# Fitting a minibinder to a LAGLIDADG homing endonuclease domain

This site mixes hydrophobic side chains, charged groups and exposed strand backbone. A binder must cover the greasy patches while compensating the polar groups for the water they lose. The target is a homing endonuclease LAGLIDADG domain-containing protein from Candidatus Woesearchaeota, and the binder has 73 residues. All structures and binding effects here are computed, and none has been tested experimentally.

Target sequence: MVGLKRHWMLGFIEASACFSIVIKRGRGYKCKNQVFADFSIKFPPDQHELARAIKKALGAGRIYCRSDKDRRCKEVLLKATALDDVKRIAAFLKMGFVSKARRQEFEVWVRCISSIDAGEHLTKEGLLRIALLREDLHSRRQWNKKNYCTIRQRIDPCEVYKRLGSIPTSCRVCKS

Starting binder: MRELIEDFMREMRGEEIEILEVDRVIITGKSGREYPVNYIIYEDSNGNAWIVVEANLDERDLTFDDAIRYILQ

Computed backbone of the complex, before any changes:
Amino acid sequence: MVGLKRHWMLGFIEASACFSIVIKRGRGYKCKNQVFADFSIKFPPDQHELARAIKKALGAGRIYCRSDKDRRCKEVLLKATALDDVKRIAAFLKMGFVSKARRQEFEVWVRCISSIDAGEHLTKEGLLRIALLREDLHSRRQWNKKNYCTIRQRIDPCEVYKRLGSIPTSCRVCKS
Amino acid sequence: MRELIEDFMREMRGEEIEILEVDRVIITGKSGREYPVNYIIYEDSNGNAWIVVEANLDERDLTFDDAIRYILQ
Repeated sequence: MVGLKRHWMLGFIEASACFSIVIKRGRGYKCKNQVFADFSIKFPPDQHELARAIKKALGAGRIYCRSDKDRRCKEVLLKATALDDVKRIAAFLKMGFVSKARRQEFEVWVRCISSIDAGEHLTKEGLLRIALLREDLHSRRQWNKKNYCTIRQRIDPCEVYKRLGSIPTSCRVCKS
Repeated sequence: MRELIEDFMREMRGEEIEILEVDRVIITGKSGREYPVNYIIYEDSNGNAWIVVEANLDERDLTFDDAIRYILQ
């Protein structure tokens, strides 16, 4: 019985899960970038019980209910971003994919998790390699290179660090 | 975006820099046309801040300066 339910859950997750890689700037001056693997499944609003069953089987993640203005649930979301959670999900899903495309997508996502777990994201080179994994994960193709331009421009450090809520010591315009 | 990152890695090999952002945004021009704009923001060893922008812009509709201002807001 458990094995049959497990195979069904693996099939459901293969069909419905979204794997993504997130790189975002940490808050505050000199904070490191936040780099994490994201796992999510969206459910219709009437499928809370299914979402709970999947969460229980995975042993990871949180369930969110997006409500509209009349407080009715419009969408159920199972989401995991904590490193321990996504490592547990990766272990659960290992060898569970039938589709080559989904397996390749999962493997890129697992590569990101391994890189973060090893602390590689804390270096310039490692961060950029994870950004390349993010490109591999997206189905969207590269833009037509012959028609686009690349420019490099010096920018005001004060403008960059205002977005972070701090004033850099190296900013001459802001008079540190 | 892959080409921007790969070219940047080759250019900056051995350089002491800090990556502040690596991302893409969709910016709407005056005409309502949407432009994907790829960018890297970094700080060099002297504390100077830089942005590298990769995009296919119609400058009559959306200039690189406007795109940079949008990114930095």

In the starting model, the binder's first helix lies against target Leu128, Ala131 and Leu132, while its third strand pairs with the target backbone from Cys149 to Ile155. Each step modifies the best design so far and is compared with it.

## Step 1: I71Y

Predicted engagement of the target wanes with I71Y. Binder Ile71, in the second helix, only grazes target Arg163, and the tyrosine variant cannot be placed reliably. So faint a contact does not explain the loss. Ile71 stays.

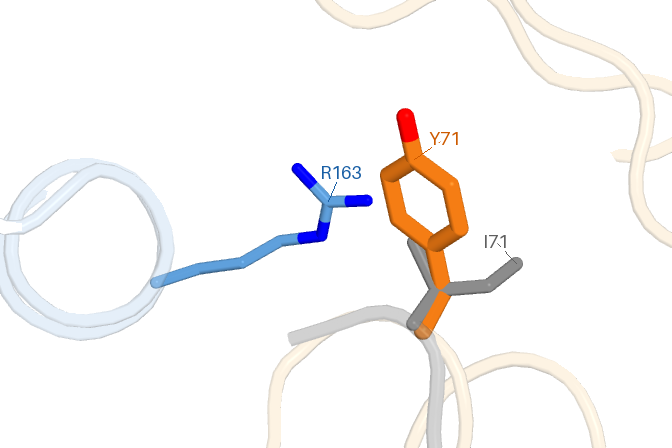
I71Y beside target Arg163, with the old side chain gray, the new one orange and target residues blue. Here and below, any dashes link polar atoms that lie close in one sampled model; the text counts only contacts that most of the models share.

## Step 2: I5V

I5V appears detrimental to modelled binding. Binder Ile5, in the first helix, nestles against target Leu128, Ala131 and Leu132. Valine is a carbon smaller and may fill this patch less well, although the variant has no dependable pose to confirm that. Ile5 stays.

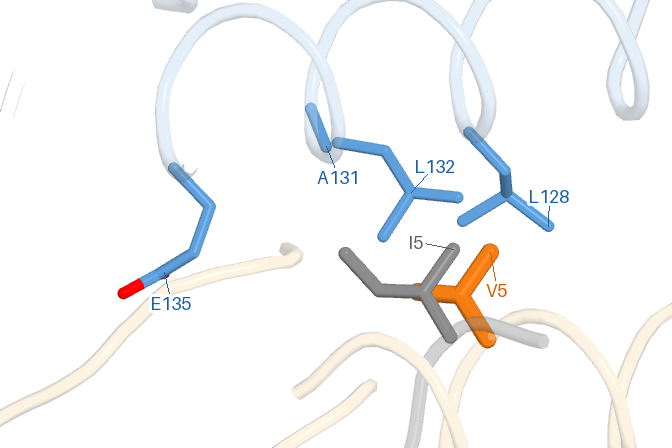
I5V with target Leu128, Ala131, Leu132 and Glu135.

## Step 3: R24K and A55L

Swapped into the best design so far, R24K and A55L scarcely alter predicted binding. In the binder's first strand, Arg24 lies against the similarly positive target Arg140, whereas Lys24 forms a salt bridge with target Glu135. In the third strand, leucine keeps alanine's backbone hydrogen bond to target Cys149. The better charge pairing brings no evident net gain, and neither substitution is kept.

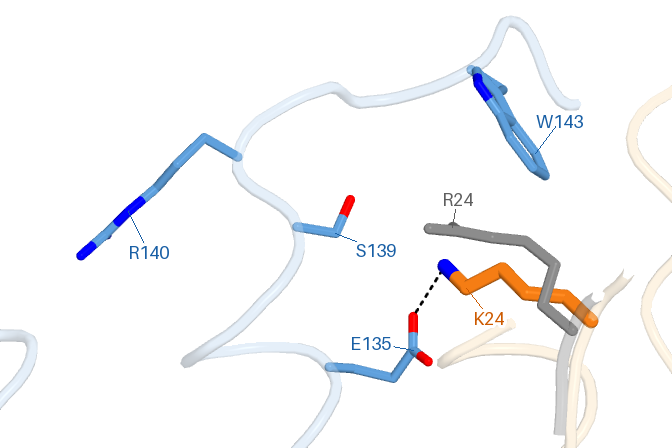
R24K near target Glu135 and Arg140.

## Step 4: M9A

The M9A variant shows reduced binding in the prediction. Binder Met9 reaches from the first helix onto target Leu128, which alanine hardly contacts. Lost hydrophobic packing is a likely cause, though binder Asn48 also loses its hydrogen bond to target Arg154. Met9 stays.

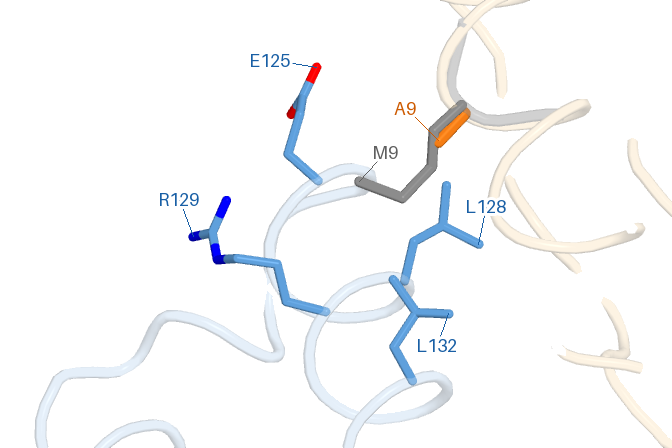
M9A with target Glu125, Leu128, Arg129 and Leu132.

## Step 5: I5T

Computed engagement of the target weakens with I5T, and no reliable pose emerges. Like valine, threonine is smaller than binder Ile5, and it would also bring a hydroxyl toward target Leu128, Ala131 and Leu132. Both results suggest that this patch prefers isoleucine's nonpolar bulk, which is retained.

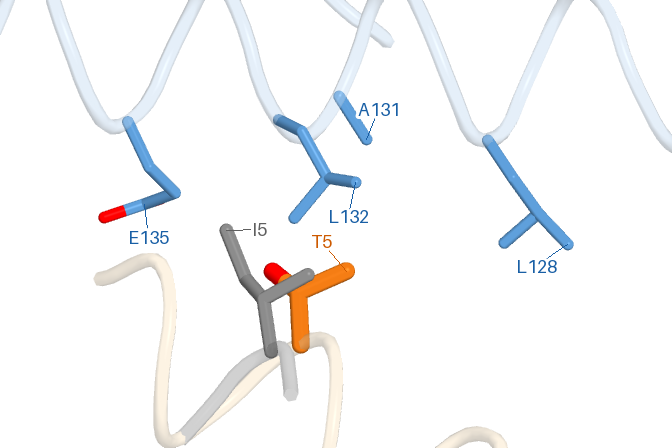
I5T with target Leu128, Ala131, Leu132 and Glu135.

## Step 6: M9R and I51D

Together, M9R and I51D appear severely detrimental to predicted binding. Binder Met9 covers target Leu128, while Ile51, in the third strand, rests on target Gln153 and Ile155 and pairs with the Gln153 backbone. Burying charge at either position could be costly, but the variant's placement is uncertain and the effects cannot be separated. Both are discarded.

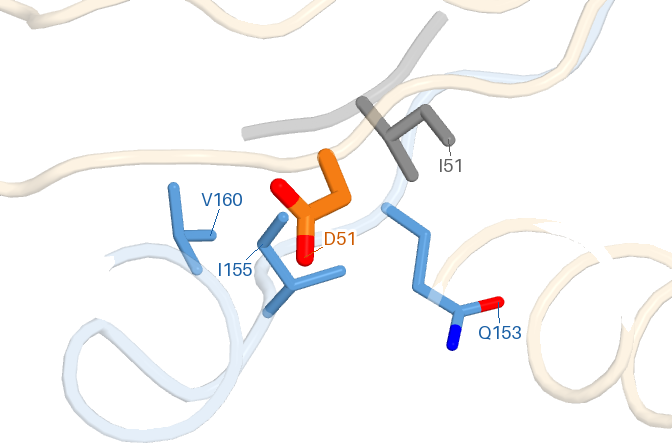
I51D laid onto the earlier design's pose, with target Gln153, Ile155 and Val160.

## Step 7: M12R and R24K

Introducing M12R and R24K leaves expected binding about the same. In the binder's first helix, Arg12 keeps methionine's backbone hydrogen bond to target Lys124 and adds packing against target Arg152, where like-charge repulsion may offset any benefit. Binder Lys24 again trades target Arg140 for Glu135. Neither is kept.

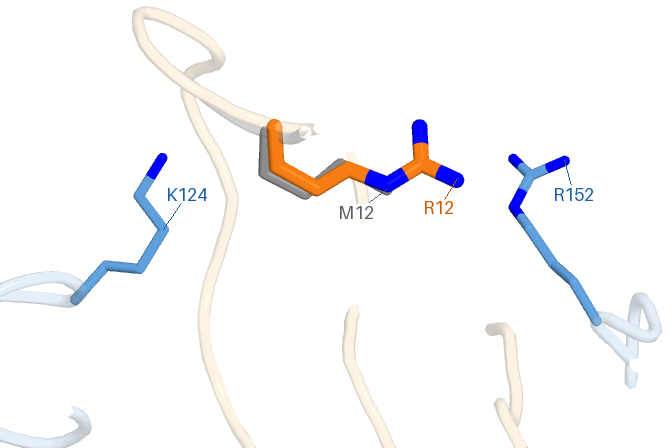
M12R with target Lys124 and Arg152.

## Step 8: Y42D

The Y42D variant shows greatly reduced computed binding and has no trustworthy pose. Binder Tyr42, in the second strand, only brushes target Arg152, so direct contact explains little. The ring may instead support the binder's own fold, and aspartate is generally a poor strand former. Tyr42 stays.

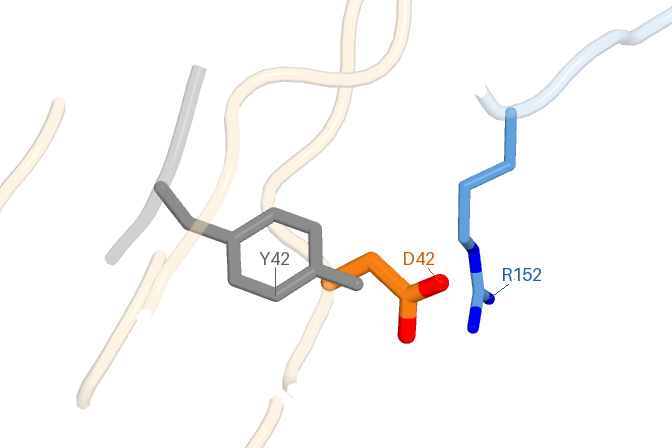
Y42D laid onto the earlier design's pose, with target Arg152.

## Step 9: E3Y

Predicted engagement of the target intensifies with E3Y. Binder Glu3, in the first helix, rests against target Lys145, which tyrosine only skims, while binder Met1 gains a backbone hydrogen bond to target Glu135. The benefit may therefore be indirect, through the seating of the helix's start. E3Y is carried forward.

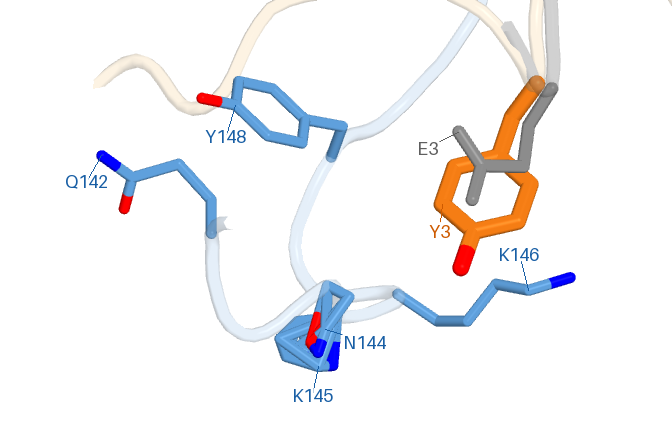
E3Y with target Lys145 and neighbours Asn144, Lys146 and Tyr148.

## Step 10: M1N and I51V

M1N with I51V appears strongly detrimental to modelled binding, leaving no convincing pose. Binder Met1, at the amino terminus, packs and hydrogen-bonds against target Glu135, and binder Ile51 covers target Gln153 and Ile155. Both substitutions remove hydrophobic surface, so either could be responsible. Neither is kept.

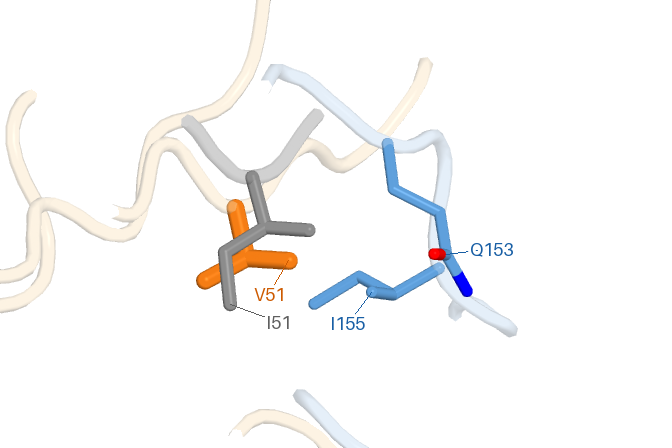
I51V with target Gln153 and Ile155.

## Step 11: E6D

Swapped into the best design so far, E6D impairs predicted binding. Binder Glu6, in the first helix, leans on target Leu132, which the shorter aspartate scarcely reaches. Binder Met1 also loses its hydrogen bond to target Glu135. Since the charge is unchanged, length probably matters: glutamate's methylene groups can serve as packing surface. Glu6 stays.

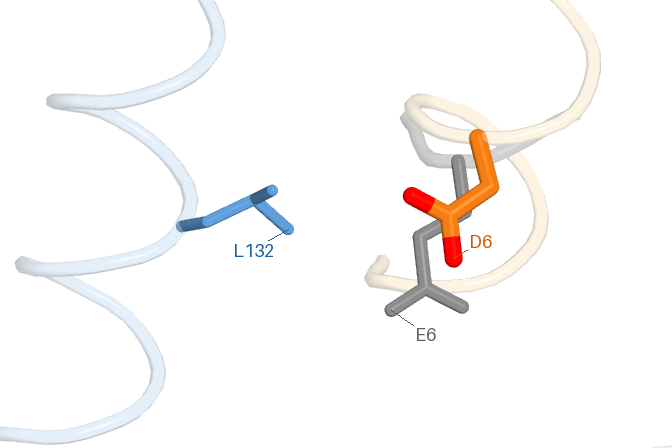
E6D beside target Leu132.

## Step 12: E11D and L72E

The variant with E11D and L72E shows essentially unchanged computed binding. Shortening binder Glu11, in the first helix, removes its salt bridge to target Arg152. In the second helix, Glu72 lies against target Ile155 as leucine did, perhaps using its methylene groups. Neither is kept.

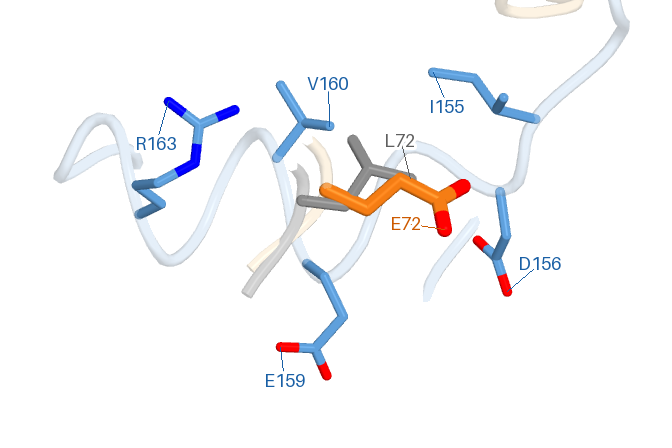
L72E with target Ile155, Asp156, Glu159, Val160 and Arg163.

## Step 13: N48H and A49F

Modelled engagement of the target intensifies greatly with N48H and A49F, both in the binder's third strand. His48 keeps asparagine's hydrogen bond to target Arg154 and adds packing against it. Where binder Ala49 touched target Ile155 and Pro157, Phe49 spreads across target Tyr29, Pro157, Val160 and Tyr161, preserving the backbone bond to Ile155. Filling this hydrophobic patch plausibly helps, though the gain belongs to the pair. Both are carried forward.

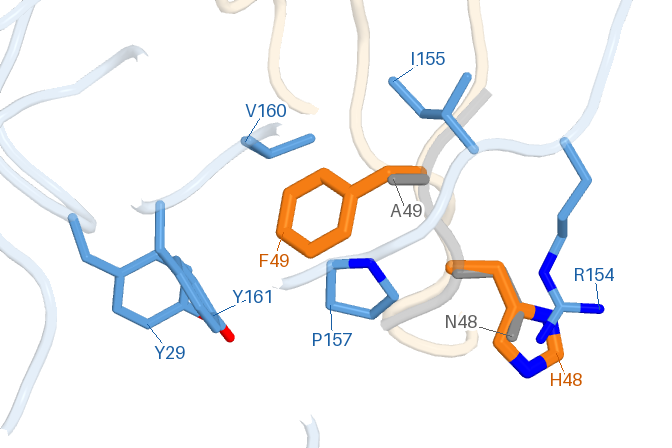
A49F and N48H with target Tyr29, Arg154, Ile155, Pro157, Val160 and Tyr161.

## Step 14: F49I

F49I appears highly detrimental to predicted binding. Binder Ile49 keeps the backbone pairing and touches target Ile155, Pro157, Val160 and Tyr161, but misses Tyr29. Elsewhere, binder Val22 loses contact with target Ile23 and Ala131. Hydrophobicity alone seems insufficient here, and the ring's reach and flat shape probably matter. Phe49 stays.

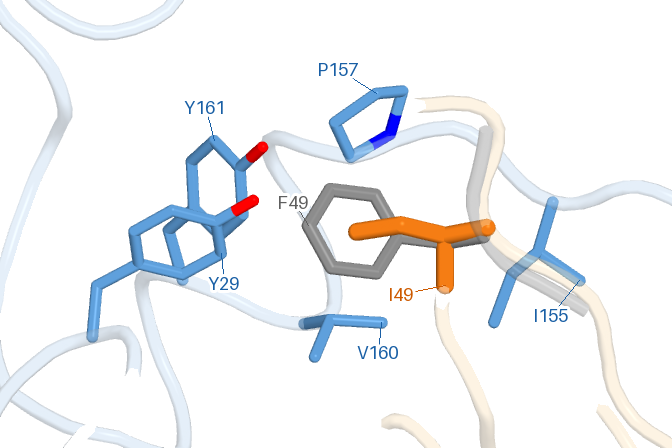
F49I with target Tyr29, Ile155, Pro157, Val160 and Tyr161.

## Step 15: I5V and E54R

Introducing I5V and E54R sharply impairs expected binding. Binder Val5 still meets target Leu128 and Leu132 but loses Ala131. In the third strand, Arg54 keeps glutamate's contact with target Tyr148 and adds a hydrogen bond to target Thr150. Binder Met1 and Met12 lose backbone hydrogen bonds to target Glu135 and Lys124, respectively. I5V was unfavorable alone and probably contributes, but the share of E54R is unknown. Both are discarded.

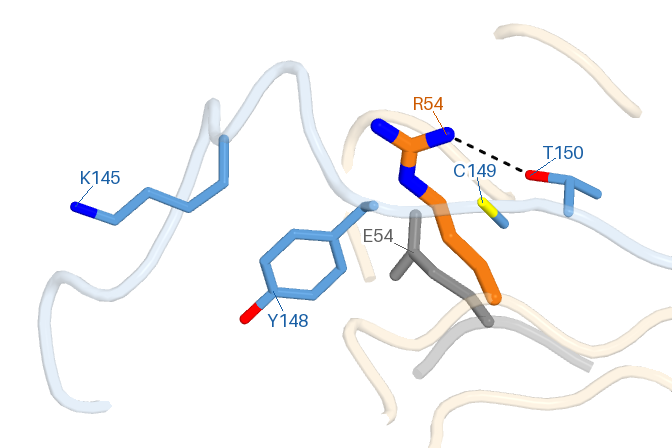
E54R with target Lys145, Tyr148, Cys149 and Thr150.

## Step 16: E18W

The E18W variant shows improved predicted binding. Binder Glu18, in the first strand, hardly reaches target Cys31. Tryptophan lies against target Gly28, Tyr29, Lys30 and Leu164 and hydrogen-bonds to the Cys31 backbone. Its indole offers a broad face and an NH donor, which likely suits this loop. Although some contacts elsewhere are lost, E18W is carried forward.

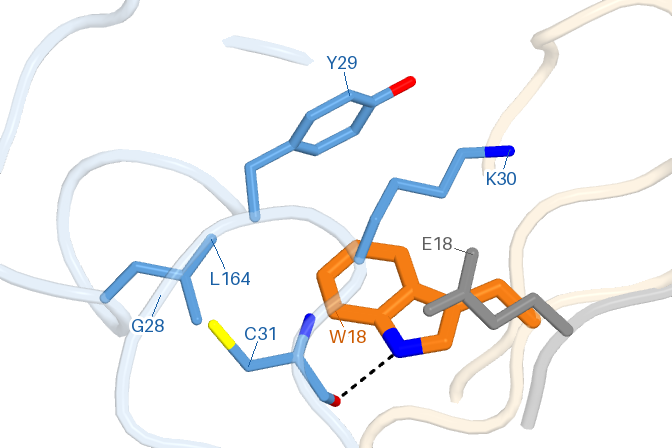
E18W with target Gly28, Tyr29, Lys30, Cys31 and Leu164.

## Step 17: E11D

Computed engagement of the target persists nearly unchanged with E11D. Binder Glu11 forms a salt bridge with target Arg152, whereas aspartate makes no lasting contact. As in step 12, the bridge seems dispensable, perhaps because its attraction only just repays the cost of shedding water. Glu11 stays.

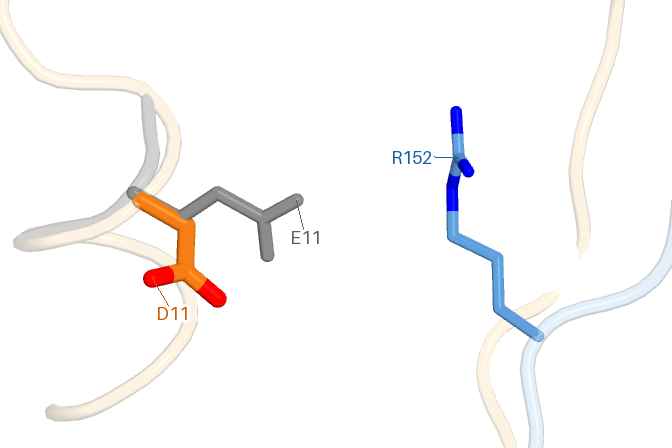
E11D beside target Arg152.

## The resulting design: E3Y, E18W, N48H and A49F

The best design overall comes from step 16. It is predicted to bind far better than the starting binder, with a confidently modelled interface.

Final binder: MRYLIEDFMREMRGEEIWILEVDRVIITGKSGREYPVNYIIYEDSNGHFWIVVEANLDERDLTFDDAIRYILQ

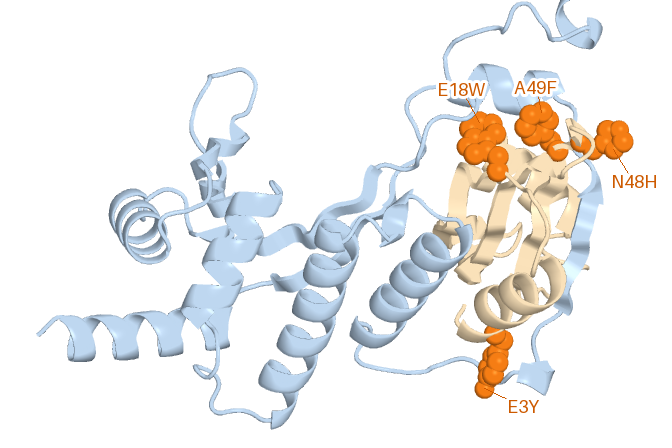
The final complex, with the target pale blue, the binder pale orange and side chains that differ from the start as orange spheres.

## What this target wants from a binder

The predictions favor a binder strand paired with target Cys149 through Ile155, together with a helix covering target Leu128, Ala131 and Leu132. On that helix, they favor side chains long enough to pack: Ile5, Glu6 and Met9. Binder Tyr3 also helps, possibly indirectly.

They also favor aromatic rings, with binder Phe49 against target Pro157, Val160 and Tyr161, and binder Trp18 against the target loop from Gly28 to Cys31. Binder His48 and Ile51 are sensible to retain, although neither is tested alone.

The predictions argue against shortening binder positions 5, 6 and 9, replacing the rings at 42 or 49 with aspartate and isoleucine respectively, and placing tyrosine at 71. Rearranging salt bridges at binder positions 11 and 24 makes little predicted difference, so side-chain shape and reach deserve attention first.